Editing a minibinder against a Melainabacteria peptidase-domain protein

The target is a peptidase S24/S26A/S26B/S26C domain-containing protein from unclassified Candidatus Melainabacteria, possibly just one domain of it.

Target sequence: MEALMFSGTVKKIDNFLYLNKKLFGLKIYDSRVPAGMPATAEDSYEVFDFEDYLRADDERSFMLRVAGDSMIEAGIYDGDLIVVDKKIQPTHGVIVVAIIDGGYTVKYLRKKGNKNYLRAANPKYKDIYPESEFKIVGVVTGSVRKF

Starting minibinder, 64 residues: GPEPYAVIQYDPEEGIYKHYYVVKDEDGTVTILDVNTGEIKIYENADLRIEVKDSRIEIVVEEN

Backbone model:
Amino acid sequence: MEALMFSGTVKKIDNFLYLNKKLFGLKIYDSRVPAGMPATAEDSYEVFDFEDYLRADDERSFMLRVAGDSMIEAGIYDGDLIVVDKKIQPTHGVIVVAIIDGGYTVKYLRKKGNKNYLRAANPKYKDIYPESEFKIVGVVTGSVRKF
Amino acid sequence: GPEPYAVIQYDPEEGIYKHYYVVKDEDGTVTILDVNTGEIKIYENADLRIEVKDSRIEIVVEEN
């Protein structure tokens, strides 16, 4: 068996890669995280389910399904699964899941002095400079898409 | 048909996101393209698993 530095898992259970939380050994929330476009009503309801997970905080990592196109130049597209690590200290240049204005987003974390701001990997989106409502949920450590 | 995947891993030592395309063909061939370097690895008669272990995505190839 070859265990390499570049890693990811697929169990051959009839293409259930995205359907069962237990396939990855992590919880998979069926809430979509807006990646760029304004969320529809369906996308907006995901915020409340995600908050229950944050309160239970007994696991280091979890998965989310991405909604929108704000991270396409980082290779993360609508419908992708991302792995979020809640314990890694966020540093400049990593991709984070953050809470902004009551909603969740996936963006690059940018640091300048003592200030944090968020940047999309898509030139059609402006930088986001949140004040009191900015909270980093975790660092994105990877993603997977089946075509 | 083929089972293609796009995989991204954060490499904390290099501080970068590494990109891979991984394809398992119907004949049991697994091909891994490192998008950053252009390196291609090919494994014949192999099983492919993409796992999450220790908050990391792992591409695991088991040759038969």
């Amino acid at each position: 068996m070859e265990a390499l530095m570049f890693s990811g898992t697929v169990k051959k259970i009839d293409n259930f890669l995205y359907l069962n939380k237990k396939l990855f050994g992590l919880k998979i929330y069926d809430s979509r995280v807006p990646a760029g476009m304004p969320a529809t009503a369906e996308d907006s309801y995901e915020v409340f389910d995600f908050e229950d997970y944050l309160r239970a905080d007994d696991e280091r990592s979890f998965m989310l399904r991405v909604a929108g196109d704000s991270m396409i130049e980082a290779g993360i597209y609508d419908g992708d699964l991302i792995v979020v690590d809640k314990k890694i200290q966020p540093t400049h240049g990593v991709i984070v899941v953050a809470i902004i204005d009551g909603g969740y987003t996936v963006k690059y974390l940018r640091k300048k002095g003592n200030k944090n701001y968020l940047r999309a990997a898509n030139p059609k989106y402006k930088d986001i400079y949140p004040e009191s409502e900015f909270k980093i949920v975790g660092v994105v450590t990877g993603s997977v898409r089946k075509f | 048909g083929p089972e293609p995947y796009a995989v991204i891993q954060y490499d904390p030592e290099e501080g970068i996101y590494k990109h891979y395309y991984v394809v398992k063909d119907e004949d049991g061939t697994v091909t891994i393209l490192d998008v950053n370097t252009g390196e291609i690895k090919i494994y014949e008669n192999a099983d492919l698993r993409i796992e999450v272990k220790d908050s990391r995505i792992e591409i695991v190839v088991e040759e038969n």

The site centres on the target's last strand, around T141 to K146, which pairs with the binder's first strand. Hydrophobic target residues flank it, including F24, L26, V83, V94 and I95. All structures and outcomes here come from computer prediction, not measurement. Edited positions belong to the binder, and the residues they touch belong to the target.

1. Q: The first round changes Q to V at position 9 (strand 1) and Y to H at position 17 (strand 2). Q9 grazes the target, while Y17 packs against V94 and I95 and hydrogen-bonds to the I95 and V140 backbone. What happens? A: Computed binding drops sharply, and the start remains the running best. No reliable pose emerges. Histidine may be too short to replace tyrosine's bonds.

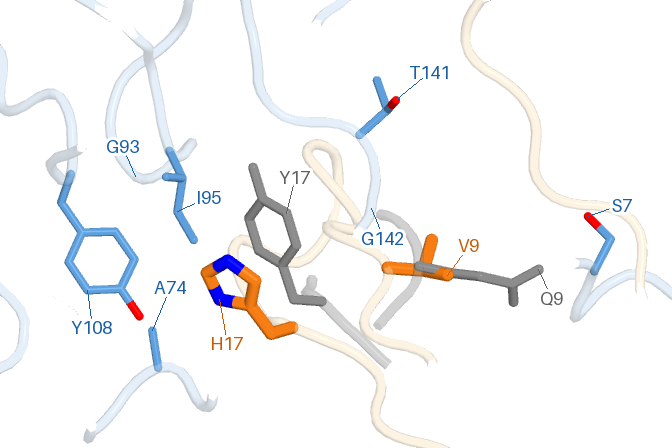
Y to H at 17 and Q to V at 9, overlaid on the earlier pose near target I95 and T141, with old side chains gray, new ones orange and target residues blue. Throughout, dashed lines are the polar contacts of just the one model drawn; the discussion ignores those that don't recur across predictions.

2. Q: What follows from P to R at position 4, I to T at 8 and E to Q at 58? P4 pairs with F147, I8 pairs with S143 and packs against G75, and E58 has no steady partner. A: Computed binding goes up, making this the running best. T8 adds a hydrogen bond to S143, R4 keeps the F147 contacts, and Q58 meets M5. Threonine plausibly suits its polar neighbour, though any of the three could contribute.

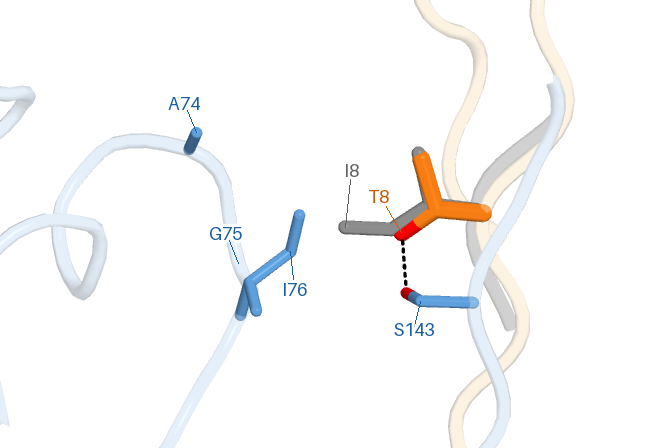
I to T at 8, beside target G75 and S143.

3. Q: R4 lies against F147, and V52 (strand 5) against F24, L26 and V83. How do R to V at position 4 and V to T at 52 fare? A: Computed binding goes down, so neither is kept. The pose shifts, and V4 retains its contacts, but T52 only brushes M63 and V83. A hydroxyl probably suits this greasy patch poorly.

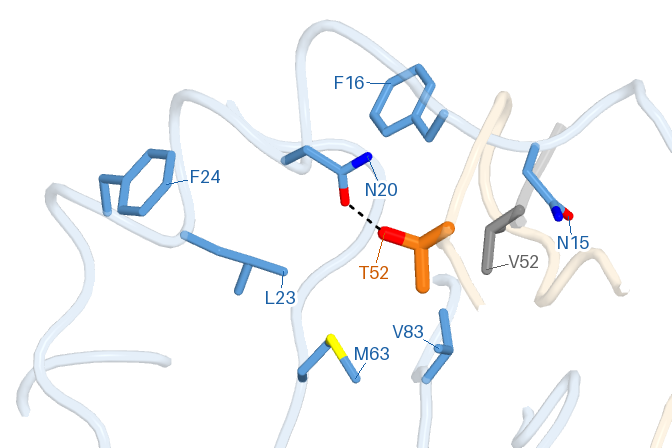
V to T at 52, near target F24, M63 and V83.

4. Q: E3 has no steady partner, and R49 skims S7 and T9. What about E to K at position 3 and R to E at 49? A: The pair lowers computed binding and is dropped. In a shifted pose, K3 grazes D14 and E49 packs against I13, which does not explain the loss.

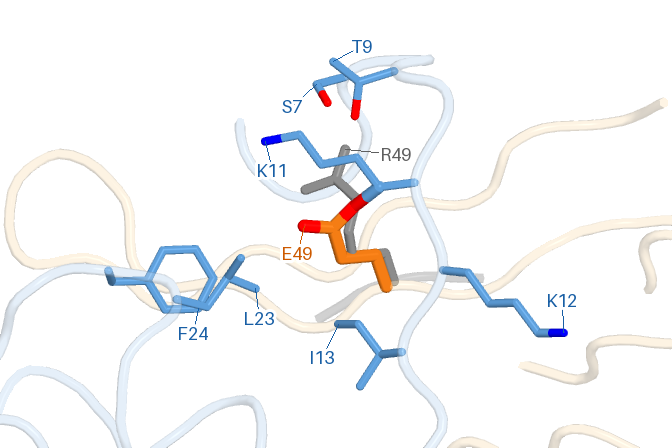
R to E at 49, near target S7, T9 and I13.

5. Q: Y5 rests on K146, Y17 on V94 and I95, and E62 on nothing steady. What comes of Y to W at position 5, Y to R at 17 and E to M at 62? A: Computed binding falls steeply, and the edits are discarded. W5 still meets K146, but R17 moves to E73 and A74, and binder Y10 leaves V94. Losing the aromatic packing there is a likely cause.

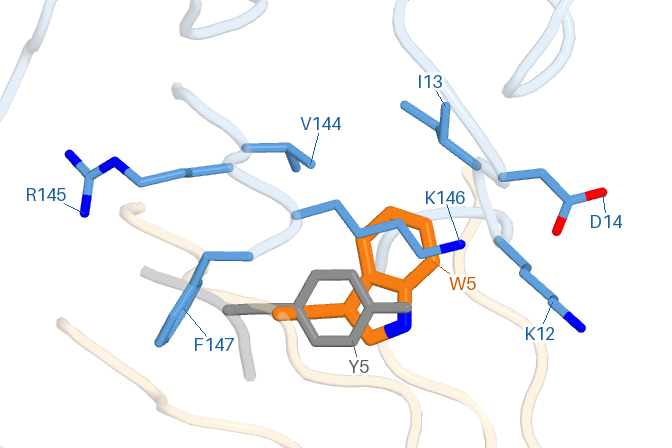
Y to W at 5, beside target V144 and K146.

6. Q: A6 pairs with R145, and R49 skims the target. What do A to V at position 6 and R to Y at 49 do? A: Computed binding holds about level, leaving the running best unchanged. V6 also reaches F147, while Y49 has no lasting contact. Position 6 seems to have room for valine.

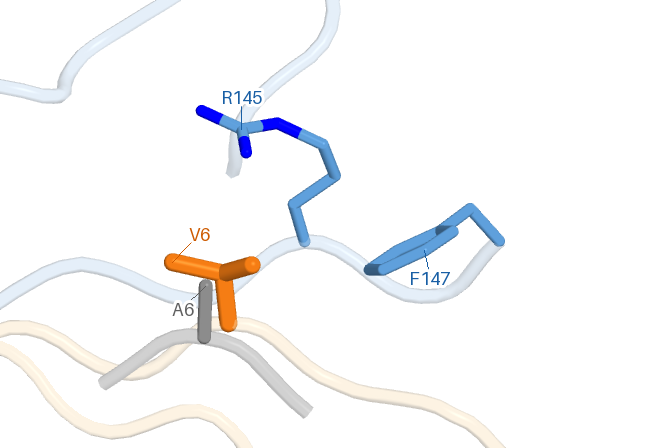
A to V at 6, beside target R145 and F147.

7. Q: Y5 packs against K146, V7 brushes S143 and V144, and V60 (strand 6) meets S7. What follows Y to K at position 5, V to L at 7 and V to H at 60? A: Down goes computed binding, by a wide margin, and nothing is kept. L7 packs against V144, but K5 leaves K146 and H60 leaves S7. Both lost contacts may count.

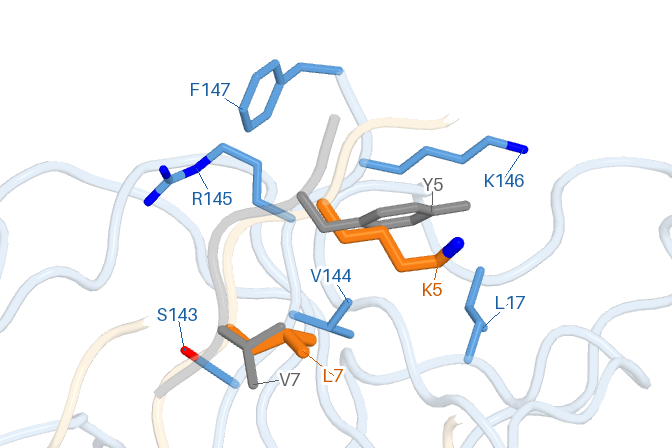
Y to K at 5 and V to L at 7, along target S143 to F147.

8. Q: T8 bonds to S143, Y17 covers V94 and I95, and V52 meets F24, L26 and V83. How do T to W at position 8, Y to L at 17 and V to A at 52 fare? A: Computed binding plunges, and all are dropped. No dependable pose appears. Two bonding hydroxyls and some hydrophobic bulk at 52 vanish together, so the cause cannot be singled out.

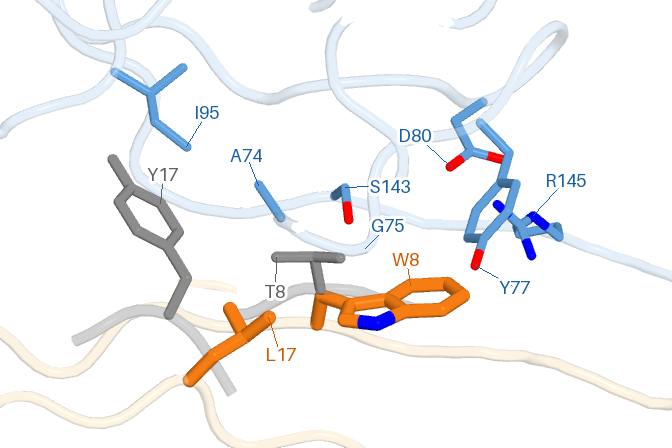
T to W at 8 and Y to L at 17, near target I95 and S143.

9. Q: Binder V23, D34 and E44, on strands 2, 3 and 4, have no steady target contact. What about V to T at position 23, D to N at 34 and E to K at 44? A: Computed binding rises, and all three join the running best. None gains a steady partner, though the pose shifts and binder A6 regains contact with F147. The benefit is presumably indirect.

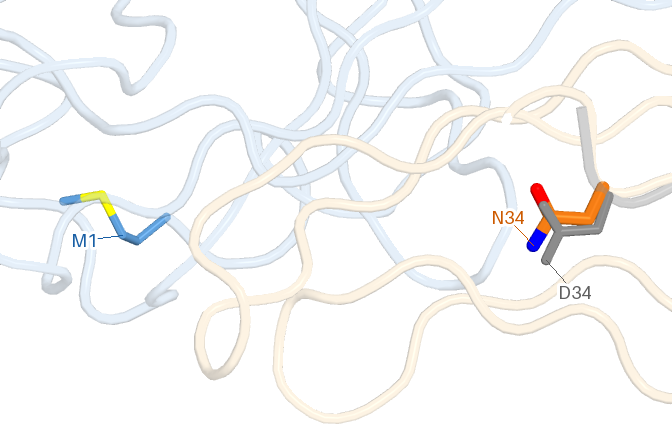
D to N at 34, with target M1.

10. Q: Y5 meets K146, Y17 meets V94 and I95, and E51 grazes F24. What results from Y to R at position 5, Y to Q at 17 and E to Q at 51? A: A large fall in computed binding rules them out. R5 makes only glancing contacts, Q17 bonds to Y108 instead, and Q51 still grazes F24. Flexible polar chains apparently replace the rings' packing poorly.

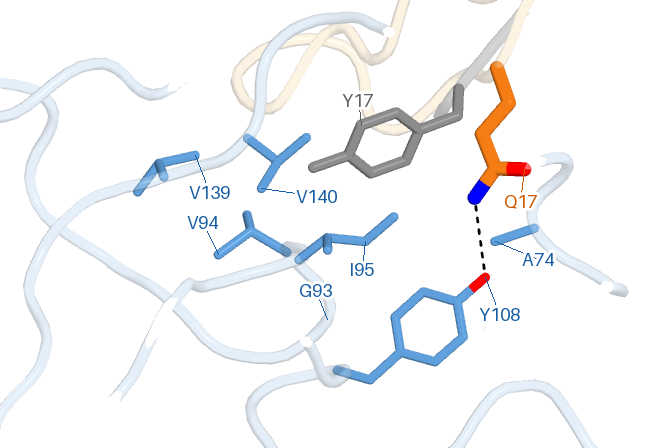
Y to Q at 17, near target V94, I95 and Y108.

11. Q: Y5 lies on K146, and Q9 brushes T141 and G142. What of Y to Q at position 5 and Q to S at 9? A: Computed binding goes down, and the running best stands. Both keep their partners in a shifted pose, so the contacts explain little, though glutamine may cover K146 less well.

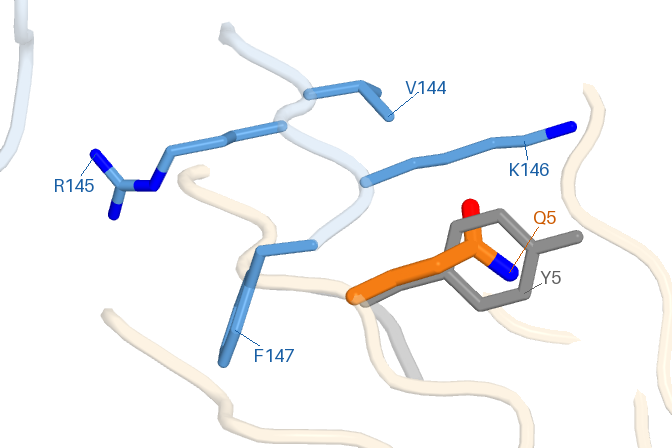
Y to Q at 5, beside target K146.

12. Q: Y5 packs against K146, Y17 against V94 and I95, and I50 (strand 5) against F24. What follows Y to Q at position 5, Y to K at 17 and I to S at 50? A: Computed binding sinks far, and the edits are set aside. The pose is uncertain, plausibly because three packing residues turn polar at once.

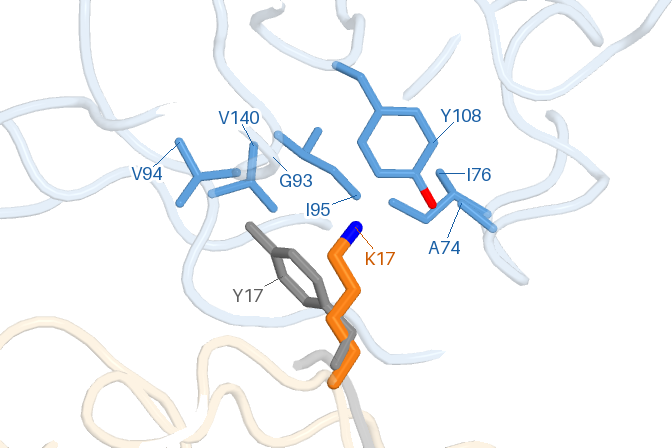
Y to K at 17, overlaid on the earlier pose near target V94, I95 and V140.

13. Q: On strand 6, R56 grazes T141, and I57 packs against V83 and G142 to V144. How do R to K at position 56 and I to L at 57 fare? A: Computed binding barely moves, so the running best stays. K56 loses touch, and L57 trades G142 for F24, suggesting that a similar hydrophobic side chain fits.

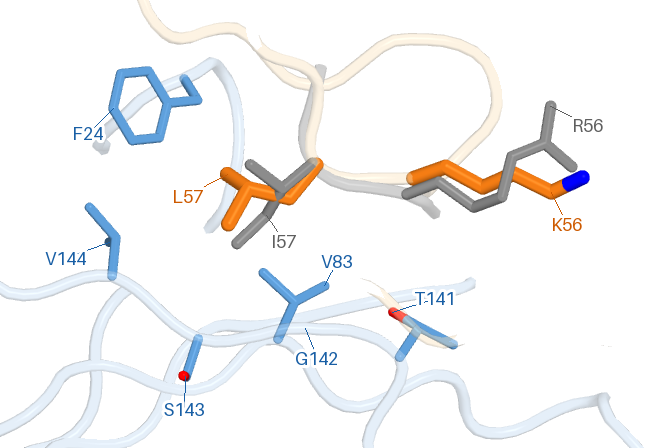
I to L at 57 and R to K at 56, near target F24, V83 and T141.

14. Q: Binder Y21 and D25, on strand 2, have no steady partner. What do Y to D at position 21 and D to E at 25 do? A: Up goes computed binding, and both are carried forward. Neither makes a steady contact, so the interface offers no explanation.

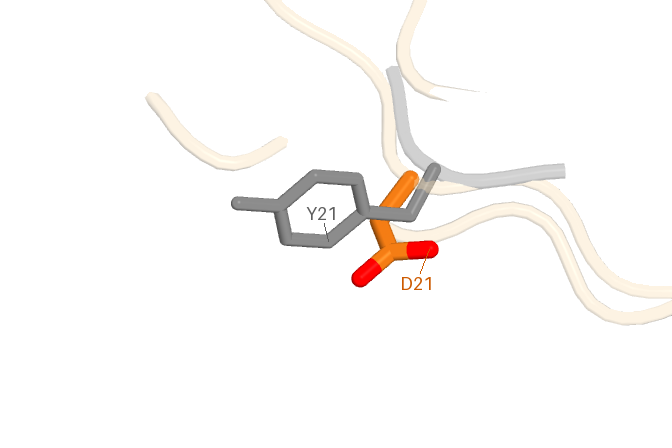
Y to D at 21, with no target residue near enough to draw.

15. Q: Y5 meets K146, E51 grazes F24, and V52 meets F24 and L26. What about Y to V at position 5, E to R at 51 and V to I at 52? A: Computed binding declines, and none is kept. I52 adds M63 and V83, and R51 still grazes F24, but V5 leaves K146. That loss may outweigh the added packing.

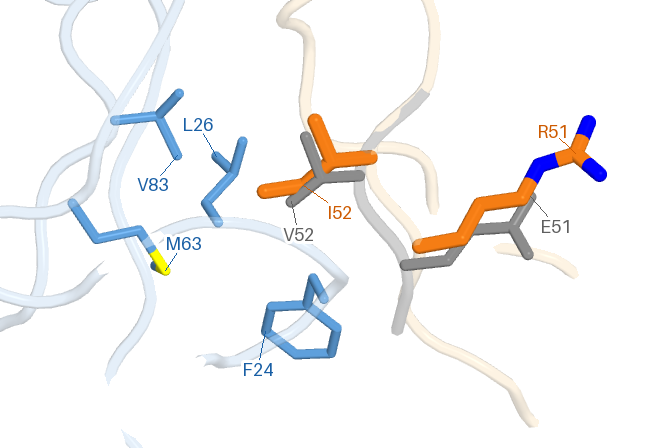
V to I at 52 and E to R at 51, near target F24, L26, M63 and V83.

16. Q: R4 lies against F147, and Y5 against K146. What comes of R to V at position 4 and Y to M at 5? A: Computed binding goes down, and the running best stands. Both keep their partners, leaving the cause unclear.

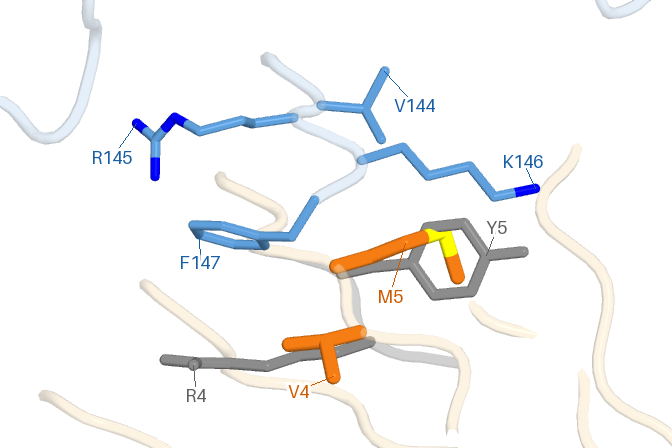
Y to M at 5 and R to V at 4, beside target K146 and F147.

The overall best comes from round 14 and carries the edits of rounds 2, 9 and 14. Its predicted binding is far above the start's, with a confidently modelled interface.

Final sequence: GPERYAVTQYDPEEGIYKHYDVTKEEDGTVTILNVNTGEIKIYKNADLRIEVKDSRIQIVVEEN

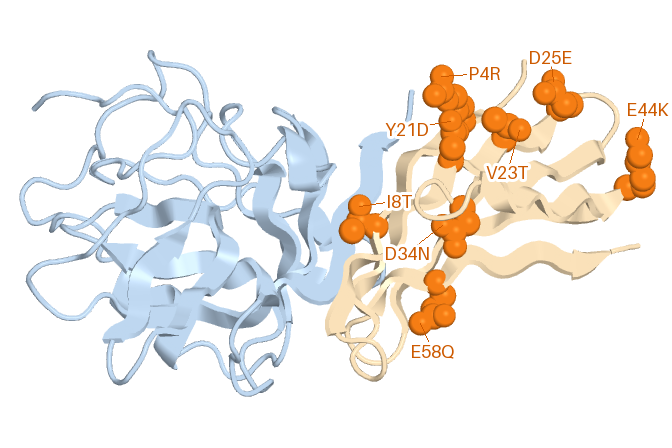
The final complex, with the target pale blue, the binder pale orange and side chains that differ from the start as orange spheres.

The predictions favor a binder strand whose positions 4, 6, 8 and 10 pair with target F147, R145, S143 and T141. They favor arginine at 4, a small side chain at 6, and threonine at 8 to bond with S143. Binder Y5 covers target K146, while Y10 and Y17 cover V94, with Y17 also packing on I95 and bonding to the backbone. Hydrophobic binder residues at 50, 52 and 57 suit the patch formed by target F24, L26, V83 and V144. Binder S55, never edited, bonds to target S61 and D85.

The predictions argue against replacing binder Y17 or Y5, and against polar side chains at 50 or 52. Every variant replacing Y17 loses heavily in computed binding, and every one replacing Y5 loses too. Since edits always come in groups, these preferences remain inferences.